The target is a cupin domain-containing protein from Actinomycetes: MTVTPIDLFSCSLHLHRGGEIQAGPRALDPERDGWRLTAFHAKTDADVHADHWEVHPEAEEVVSCLIGMIRLYLRPEEPGQREEEIRLTAGTAAIVPRGRWHRLELDTPSNVLAVTLPRGSRLEKRTVSRPRGPVPGRAGPGR

The starting antibody Fv, numbered sequentially along its heavy (H:) and light (L:) chains, is: VH: QVQLVQSGAEVKKPGASVKVSCKAFGNYLEYINIHWVRQAPGQGLEWVGWISLSSGETNYAQKFQGRVTMTRDTSISTAYMELSRLRSDDTAVYYCARQIASLGDLDIWGQGTMVTVSS VL: DIQMTQSPSSVSASVGDRVTIACRASESIDDNLNWYQQRPGKAPQLLIYAADHLESGVPSRFSGSGSGTDFTLTINSLQPEDFATYYCQQLDDDSSTFGGGTKLEIK

Computed backbone of the complex, before any changes:
Amino acid sequence: MTVTPIDLFSCSLHLHRGGEIQAGPRALDPERDGWRLTAFHAKTDADVHADHWEVHPEAEEVVSCLIGMIRLYLRPEEPGQREEEIRLTAGTAAIVPRGRWHRLELDTPSNVLAVTLPRGSRLEKRTVSRPRGPVPGRAGPGR
Amino acid sequence: QVQLVQSGAEVKKPGASVKVSCKAFGNYLEYINIHWVRQAPGQGLEWVGWISLSSGETNYAQKFQGRVTMTRDTSISTAYMELSRLRSDDTAVYYCARQIASLGDLDIWGQGTMVTVSS
Amino acid sequence: DIQMTQSPSSVSASVGDRVTIACRASESIDDNLNWYQQRPGKAPQLLIYAADHLESGVPSRFSGSGSGTDFTLTINSLQPEDFATYYCQQLDDDSSTFGGGTKLEIK
Repeated sequence: MTVTPIDLFSCSLHLHRGGEIQAGPRALDPERDGWRLTAFHAKTDADVHADHWEVHPEAEEVVSCLIGMIRLYLRPEEPGQREEEIRLTAGTAAIVPRGRWHRLELDTPSNVLAVTLPRGSRLEKRTVSRPRGPVPGRAGPGR
Repeated sequence: QVQLVQSGAEVKKPGASVKVSCKAFGNYLEYINIHWVRQAPGQGLEWVGWISLSSGETNYAQKFQGRVTMTRDTSISTAYMELSRLRSDDTAVYYCARQIASLGDLDIWGQGTMVTVSS
Repeated sequence: DIQMTQSPSSVSASVGDRVTIACRASESIDDNLNWYQQRPGKAPQLLIYAADHLESGVPSRFSGSGSGTDFTLTINSLQPEDFATYYCQQLDDDSSTFGGGTKLEIK
């Protein structure tokens, strides 16, 4: 039996309840259950979706910086508050609370590793302009 | 970077079928729908339909019902559009475009695939 | 199906001008209206979403307004790179419709 190396920048590791670990698609499916370990090399803010907020409603998330330096931002919970910045240097991580909207930016090209429970996760565009009025329900995942 | 890369140009005869691919690159955490939009030479944009990369659910414009089939392969993050019984007026550039399904817009577009239908 | 009527089909303007492009839906689509710019030989690019929100990286001289059935895209102080074709789009859960396009040409 040979243990074969897995390229973490081309897939994610699916962590099953029974202890099985399986390499799978990088695309995270919010309809599927189970933990994902995902690593990526980020060169620019676009590689980390810096202009989107994301939320994981079913669990906390580990966000870590292995090489480089990243900034984790938590969205204000009260009107008028600023985004809270957590700076992660190489070898450090943050535990994002369940249900907290967050985003990443880079200080320098970085290797990022996240442990995520993607079920129910959502993205929302970050706006820095005037507030919108009430929005009728937009479609969730495609039917 | 996040991007969609499409297969190369195709030349087909009337009555044939064509299958265009659209491979998604980058990280994403949400449902993704891939839309297909075509543009005949000198003409405007025409919506063909969409497919969910996660579920495989499809929705086609009425004009294309019965001639278009969209499929996907989640293992390589690729969507496909097949158009059958081609006519000369199917000559167009075919674009794929990404919708993050919880959002209401097409934020990333592929480079387009020229499909030419001629005798 | 929802029909999207875009006007004018073309407009000639000079650098520095202000241009307004209109889009009308055949029935109310609330704010489910997007605007795209297409430069010659290129794929469309998202400019404005949800009727009046600028996509990241889009210059502030672009603005959108409207809701329901009547929508406008305004470009203040045209730049040389703005000469392109502009499309509105309705997108809902089931389907989508594009307007016929407005070609913005240099005078």

Every structure described here, and every gain, loss or lack of effect, is computed rather than measured.

What happens on changing H:Asn27 to Ser in CDR-H1, where the asparagine hydrogen-bonds to target Arg26, rests on Phe40 and bonds through its backbone to His49? Predicted binding is essentially unchanged, and asparagine stays. The antibody shifts and serine lies against His49, which suggests that a small, unbranched side chain can be accommodated.

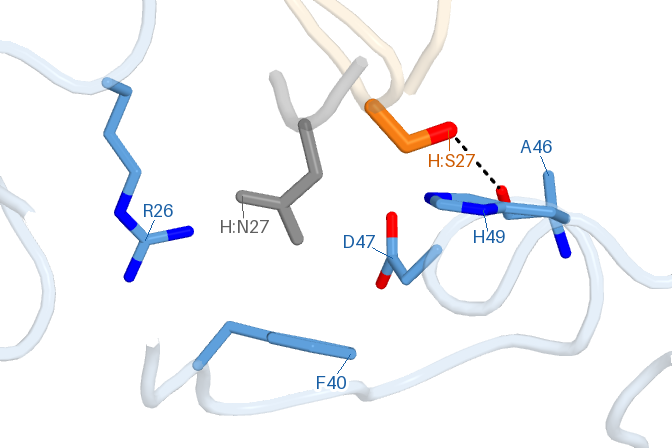
H:Asn27 (gray) to Ser (orange), with target Arg26, Phe40 and His49 in blue. Only one of the repeated predictions is pictured each time, with dashes for its possible hydrogen bonds; the discussion ignores those that don't recur across predictions.

Next door, H:Tyr28 only grazes target His49, so how does H:Tyr28 to Ala fare? Predicted affinity falls, and tyrosine is kept. The variant has no reliable modelled pose. So light a contact does not explain the loss, though the ring may help support the loop.

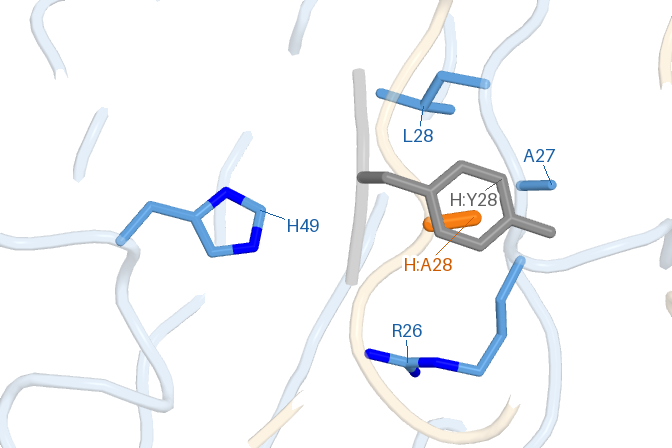
H:Tyr28 to Ala, laid onto the earlier pose near target Arg26, Leu28 and His49.

What does H:Gly104 to Pro do in CDR-H3, where the glycine just brushes target Arg138? Predicted binding is improved, making this the best design so far. Proline has no lasting target contact, but the pose moves and H:Tyr28 now meets target Glu54. Proline restricts a backbone that glycine leaves flexible, so the benefit probably comes through loop shape.

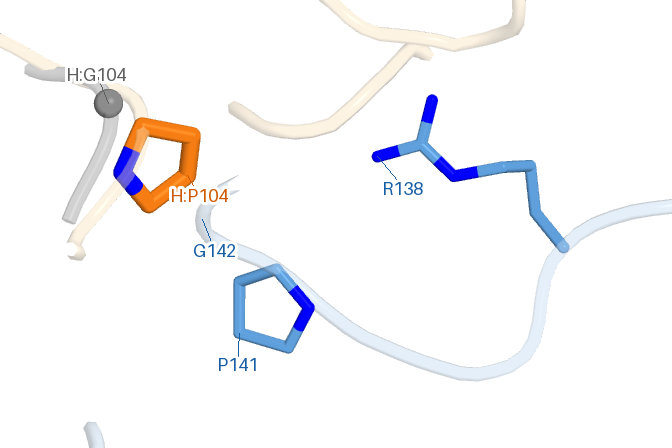
H:Gly104 to Pro, with target Arg138, Pro141 and Gly142.

H:Tyr31 in CDR-H1 sits against target Pro30, Ser121 and Leu123. What if H:Tyr31 to Phe removes its hydroxyl? Predicted affinity holds about level, and the change is not adopted. Phenylalanine touches the same residues, so the ring appears to do the work in this pose.

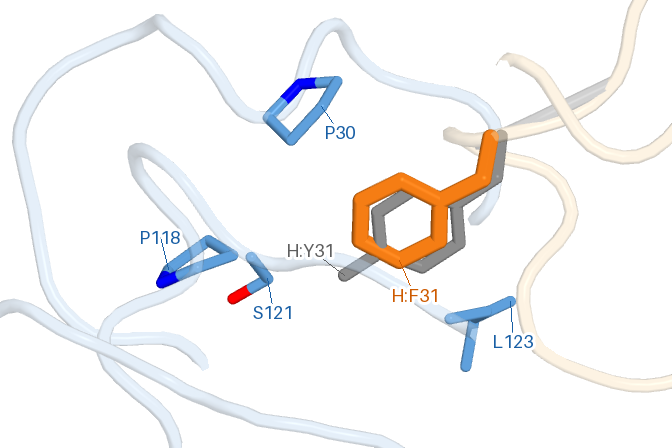
H:Tyr31 to Phe, with target Pro30, Ser121 and Leu123.

The framework residue L:Tyr49 lies against target Lys125. How does L:Tyr49 to Asp compare? By the model, this variant is far less likely to bind, and it is set aside. No dependable pose emerges. Although an acid can pair with lysine, aspartate is short and probably cannot replace the broad surface that a ring offers to the lysine's hydrocarbon stem.

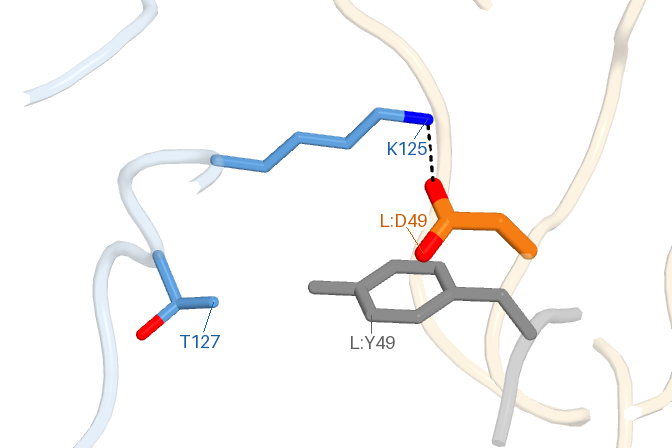
L:Tyr49 to Asp, with target Lys125 and Thr127.

In CDR-H2, H:Ser54 touches target Asp29. What follows from H:Ser54 to His? Predicted binding is reduced, so serine remains. Histidine meets target Ala27 instead, and the antibody moves. H:Glu30 gains a hydrogen bond to target His49, but H:Asn27 and H:Tyr28 lose theirs to target Asp47 and Glu54, respectively. The extra bulk seems to disturb the neighbouring loop's fit.

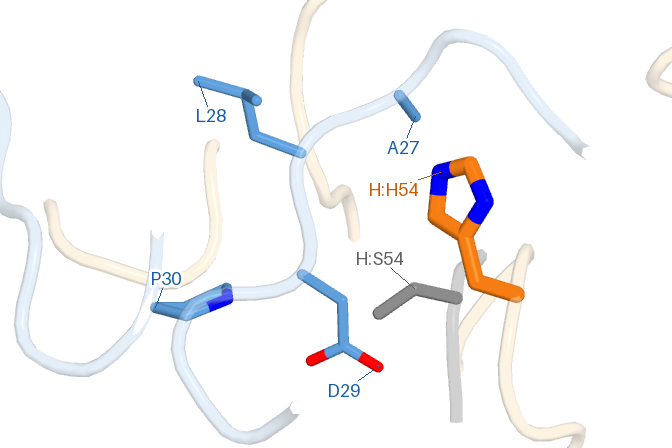
H:Ser54 to His, beside target Ala27 through Pro30.

H:Asn27 now rests on target Phe40, hydrogen-bonds to the backbone of Asp47 and holds His49 through its own backbone. What is the effect of H:Asn27 to Thr? Predicted affinity falls sharply, and the change is dropped. The model cannot place the antibody with confidence. Since serine was tolerated earlier, threonine's branch next to the backbone is a plausible cause.

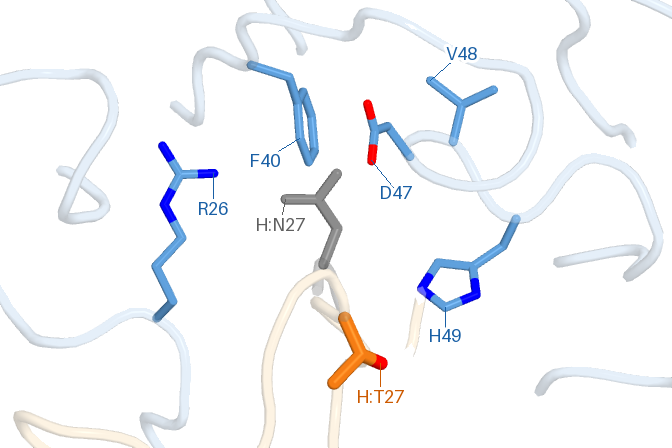
H:Asn27 to Thr, overlaid on the earlier pose with target Phe40, Asp47 and His49.

L:Glu55 in CDR-L2 forms a salt bridge with target Lys125. How does L:Glu55 to Lys turn out? The variant is less likely to bind, by the model, and glutamate stays. The new lysine finds no stable partner, and H:Thr74 loses its contact with target Pro25. An attraction has probably become a repulsion between like charges.

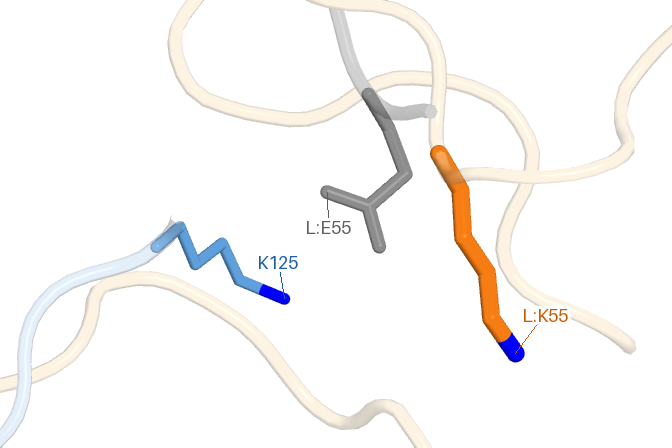
L:Glu55 to Lys, with target Lys125.

And what of L:Glu55 to Arg, at the same salt bridge to target Lys125? Predicted binding is greatly reduced, so glutamate again remains. No trustworthy pose is found. Both positive replacements point to a need for the acid here, though the contacts do not show why arginine costs more.

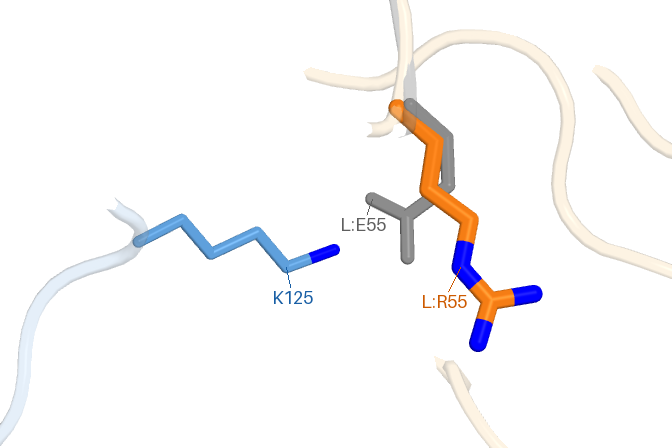
L:Glu55 to Arg, placed on the earlier pose beside target Lys125.

Also in CDR-L2, L:His53 leans on target Arg132. What comes of L:His53 to Phe? Predicted affinity is about the same, and histidine is retained. In a shifted pose, phenylalanine lies against target Thr127 instead. One ring contact may simply be standing in for another.

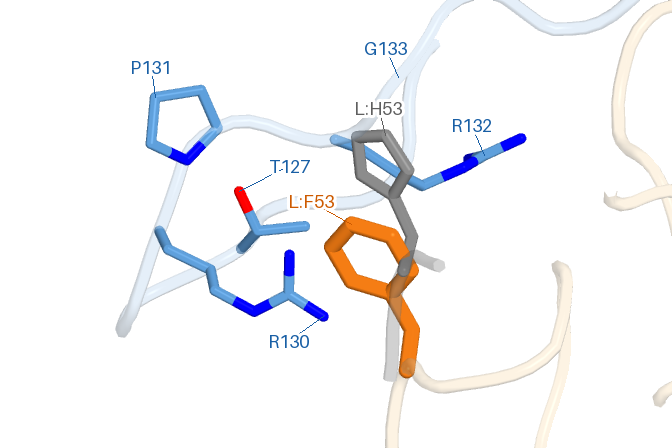
L:His53 to Phe, with target Thr127, Arg130 and Arg132.

In the best design so far, H:Tyr28 contacts target His49 and Glu54 and hydrogen-bonds to the latter. What does H:Tyr28 to Gly do? Predicted affinity falls steeply, and tyrosine keeps its place. The model settles on no convincing complex. As with alanine, the ring is gone, and glycine may also loosen the loop.

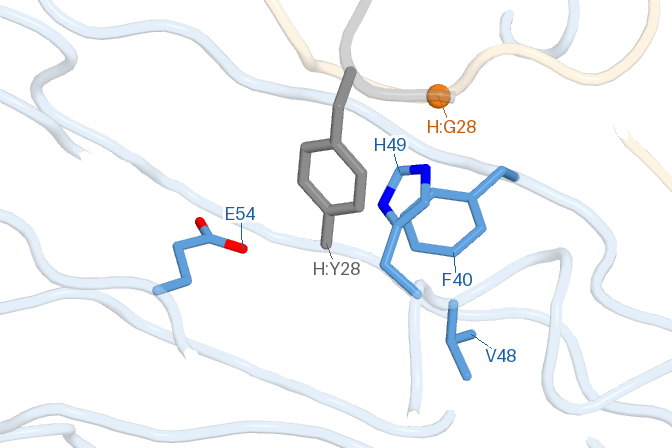
H:Tyr28 to Gly, with target Phe40, His49 and Glu54.

Back at the serine that touches target Asp29, how does H:Ser54 to Met fare? The model rates it less likely to bind, and it is not carried forward. Its pose is too uncertain to read contacts from. Methionine and histidine differ chemically but are both larger than serine, which suggests that room is limited.

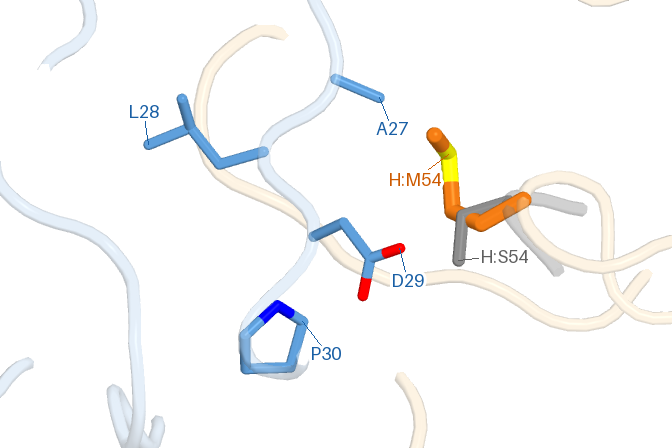
H:Ser54 to Met, with target Ala27, Asp29 and Pro30.

H:Leu103 in CDR-H3 makes only glancing contact with target His52, Leu123, Glu124 and Lys125. What happens with H:Leu103 to Asp? Predicted affinity rises, and the change joins H:Pro104 in the best design so far. The pose adjusts, with aspartate hydrogen-bonding to His52 and fitting against both it and Lys125. A short acid likely suits these polar, basic neighbours better than a loosely held hydrophobic group.

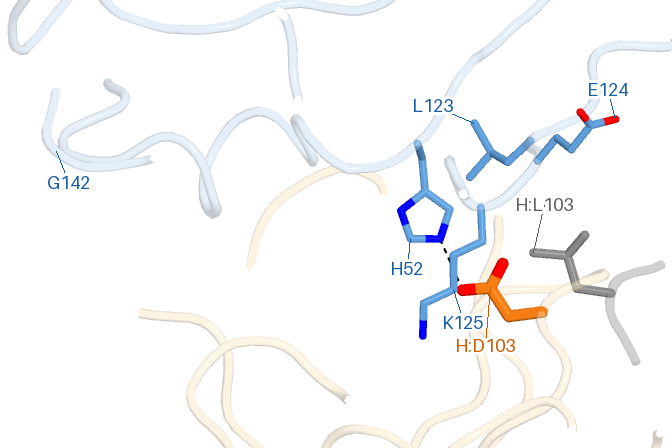
H:Leu103 to Asp, with target His52, Leu123, Glu124 and Lys125.

With that aspartate engaging target His52 and Lys125, what is the result of H:Asp103 to Gln? Predicted binding is much reduced, and aspartate stays. In an altered pose, glutamine hydrogen-bonds to the backbone of target Leu123 and Lys125 and touches Glu124, but leaves His52. The new bonds apparently cannot make up for aspartate's charge and shorter fit.

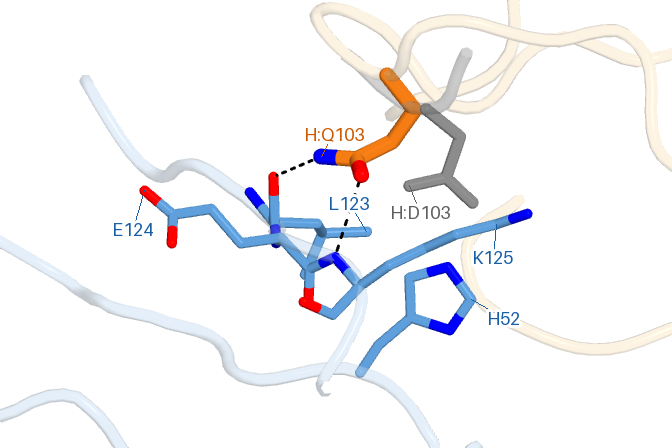
H:Asp103 to Gln, with target His52 and Leu123 through Lys125.

H:Asn27 still contacts target Phe40, Asp47 and His49. How does H:Asn27 to Thr behave now that H:Asp103 is present? Once more predicted affinity falls a long way, and asparagine is kept. Threonine hydrogen-bonds to His49 but lacks the other contacts. As the pose shifts, H:Leu29 trades target Ala27 for His49 and Leu123, while H:Tyr31 loses Leu123. The branched residue may force CDR-H1 into a poorer arrangement.

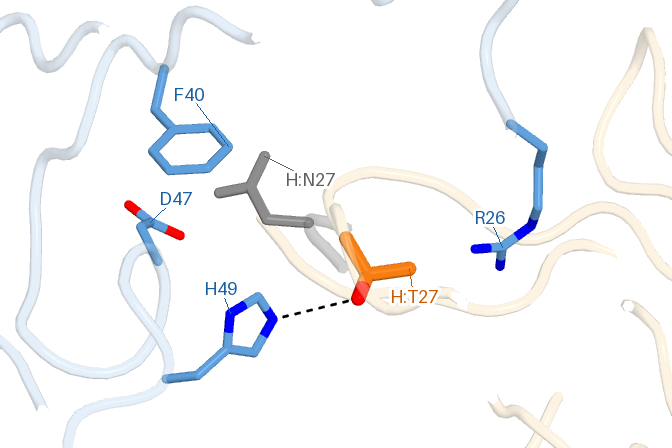
H:Asn27 to Thr, with target Arg26, Phe40, Asp47 and His49.

H:Ala101 in CDR-H3 scarcely reaches target Leu123. What does H:Ala101 to Asp bring? By the model, the variant is more likely to bind, and it becomes the best design so far. Aspartate forms salt bridges with target Arg122 and Arg138 and hydrogen-bonds to the backbone of Leu123, a bond that H:Ser102 gives up. In the shifted pose, H:Tyr28 reaches target Phe40 and H:Tyr31 hydrogen-bonds to target Glu54. Pairing an acid with the arginines is the likeliest source of the gain.

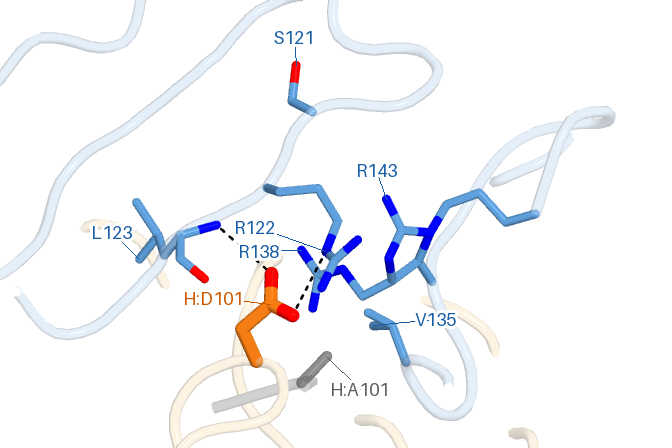
H:Ala101 to Asp, with target Arg122, Leu123 and Arg138.

H:Glu30 in CDR-H1 touches target Ala27, forms a salt bridge with Arg36 and bonds through its backbone to Arg138. What if H:Glu30 to Gln removes the charge? Predicted binding is more or less unchanged, and glutamate remains. Glutamine rests on target Ala27 and Pro30, and H:Ser54 regains target Asp29, while the Arg36 bridge and the one from H:Asp101 to Arg138 are among the contacts lost. The new packing may offset these losses, or those bridges may contribute little.

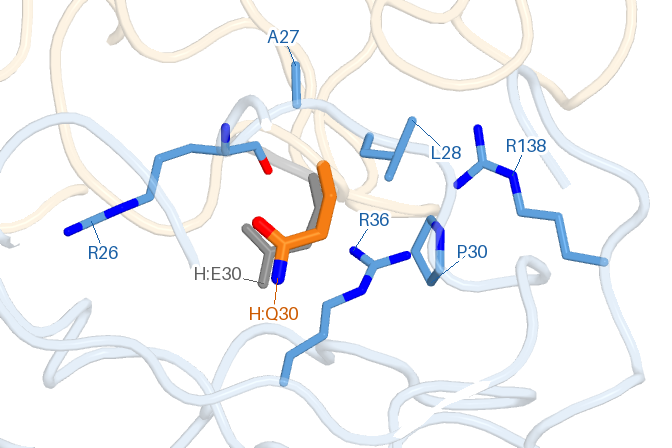
H:Glu30 to Gln, with target Ala27, Pro30, Arg36 and Arg138.

The best design overall carries H:Ala101 to Asp, H:Leu103 to Asp and H:Gly104 to Pro, all in CDR-H3. Its predicted binding is greatly improved over the start, and its interface is modelled with confidence.

Its sequence is: VH: QVQLVQSGAEVKKPGASVKVSCKAFGNYLEYINIHWVRQAPGQGLEWVGWISLSSGETNYAQKFQGRVTMTRDTSISTAYMELSRLRSDDTAVYYCARQIDSDPDLDIWGQGTMVTVSS VL: DIQMTQSPSSVSASVGDRVTIACRASESIDDNLNWYQQRPGKAPQLLIYAADHLESGVPSRFSGSGSGTDFTLTINSLQPEDFATYYCQQLDDDSSTFGGGTKLEIK

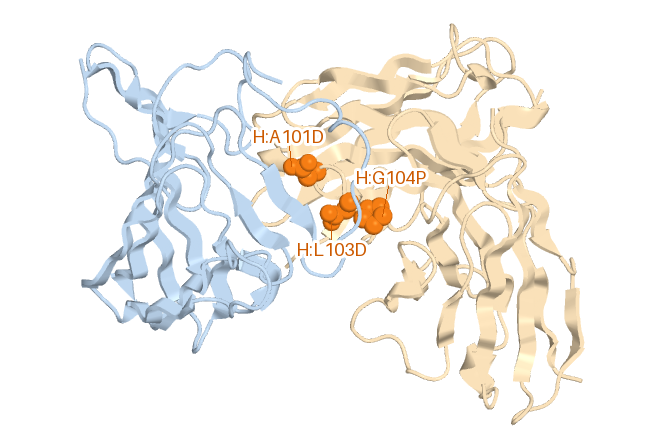
The final complex, with the target pale blue, the antibody pale orange and side chains that differ from the start as orange spheres.

Against this target, the predictions favor acids placed to meet basic side chains: H:Asp101 at target Arg122 and Arg138, H:Asp103 at His52 and Lys125, and L:Glu55 at Lys125. That lysine also pairs with H:Asp105, which was not varied, and lies against L:Tyr49, where a ring is much preferred to a short acid. Proline is favored at H:104, probably for its effect on the loop. Around target Phe40 and His49, the model prefers an unbranched polar residue at H:27 and a large ring such as tyrosine at H:28, while H:54 does best staying small.

Conservative changes at H:30, H:31 and L:53 make little predicted difference in the designs where they were tried. The changes to avoid, by these predictions, are a positive charge at L:55, aspartate at L:49, threonine at H:27, a tiny residue at H:28, bulk at H:54 and glutamine at H:103.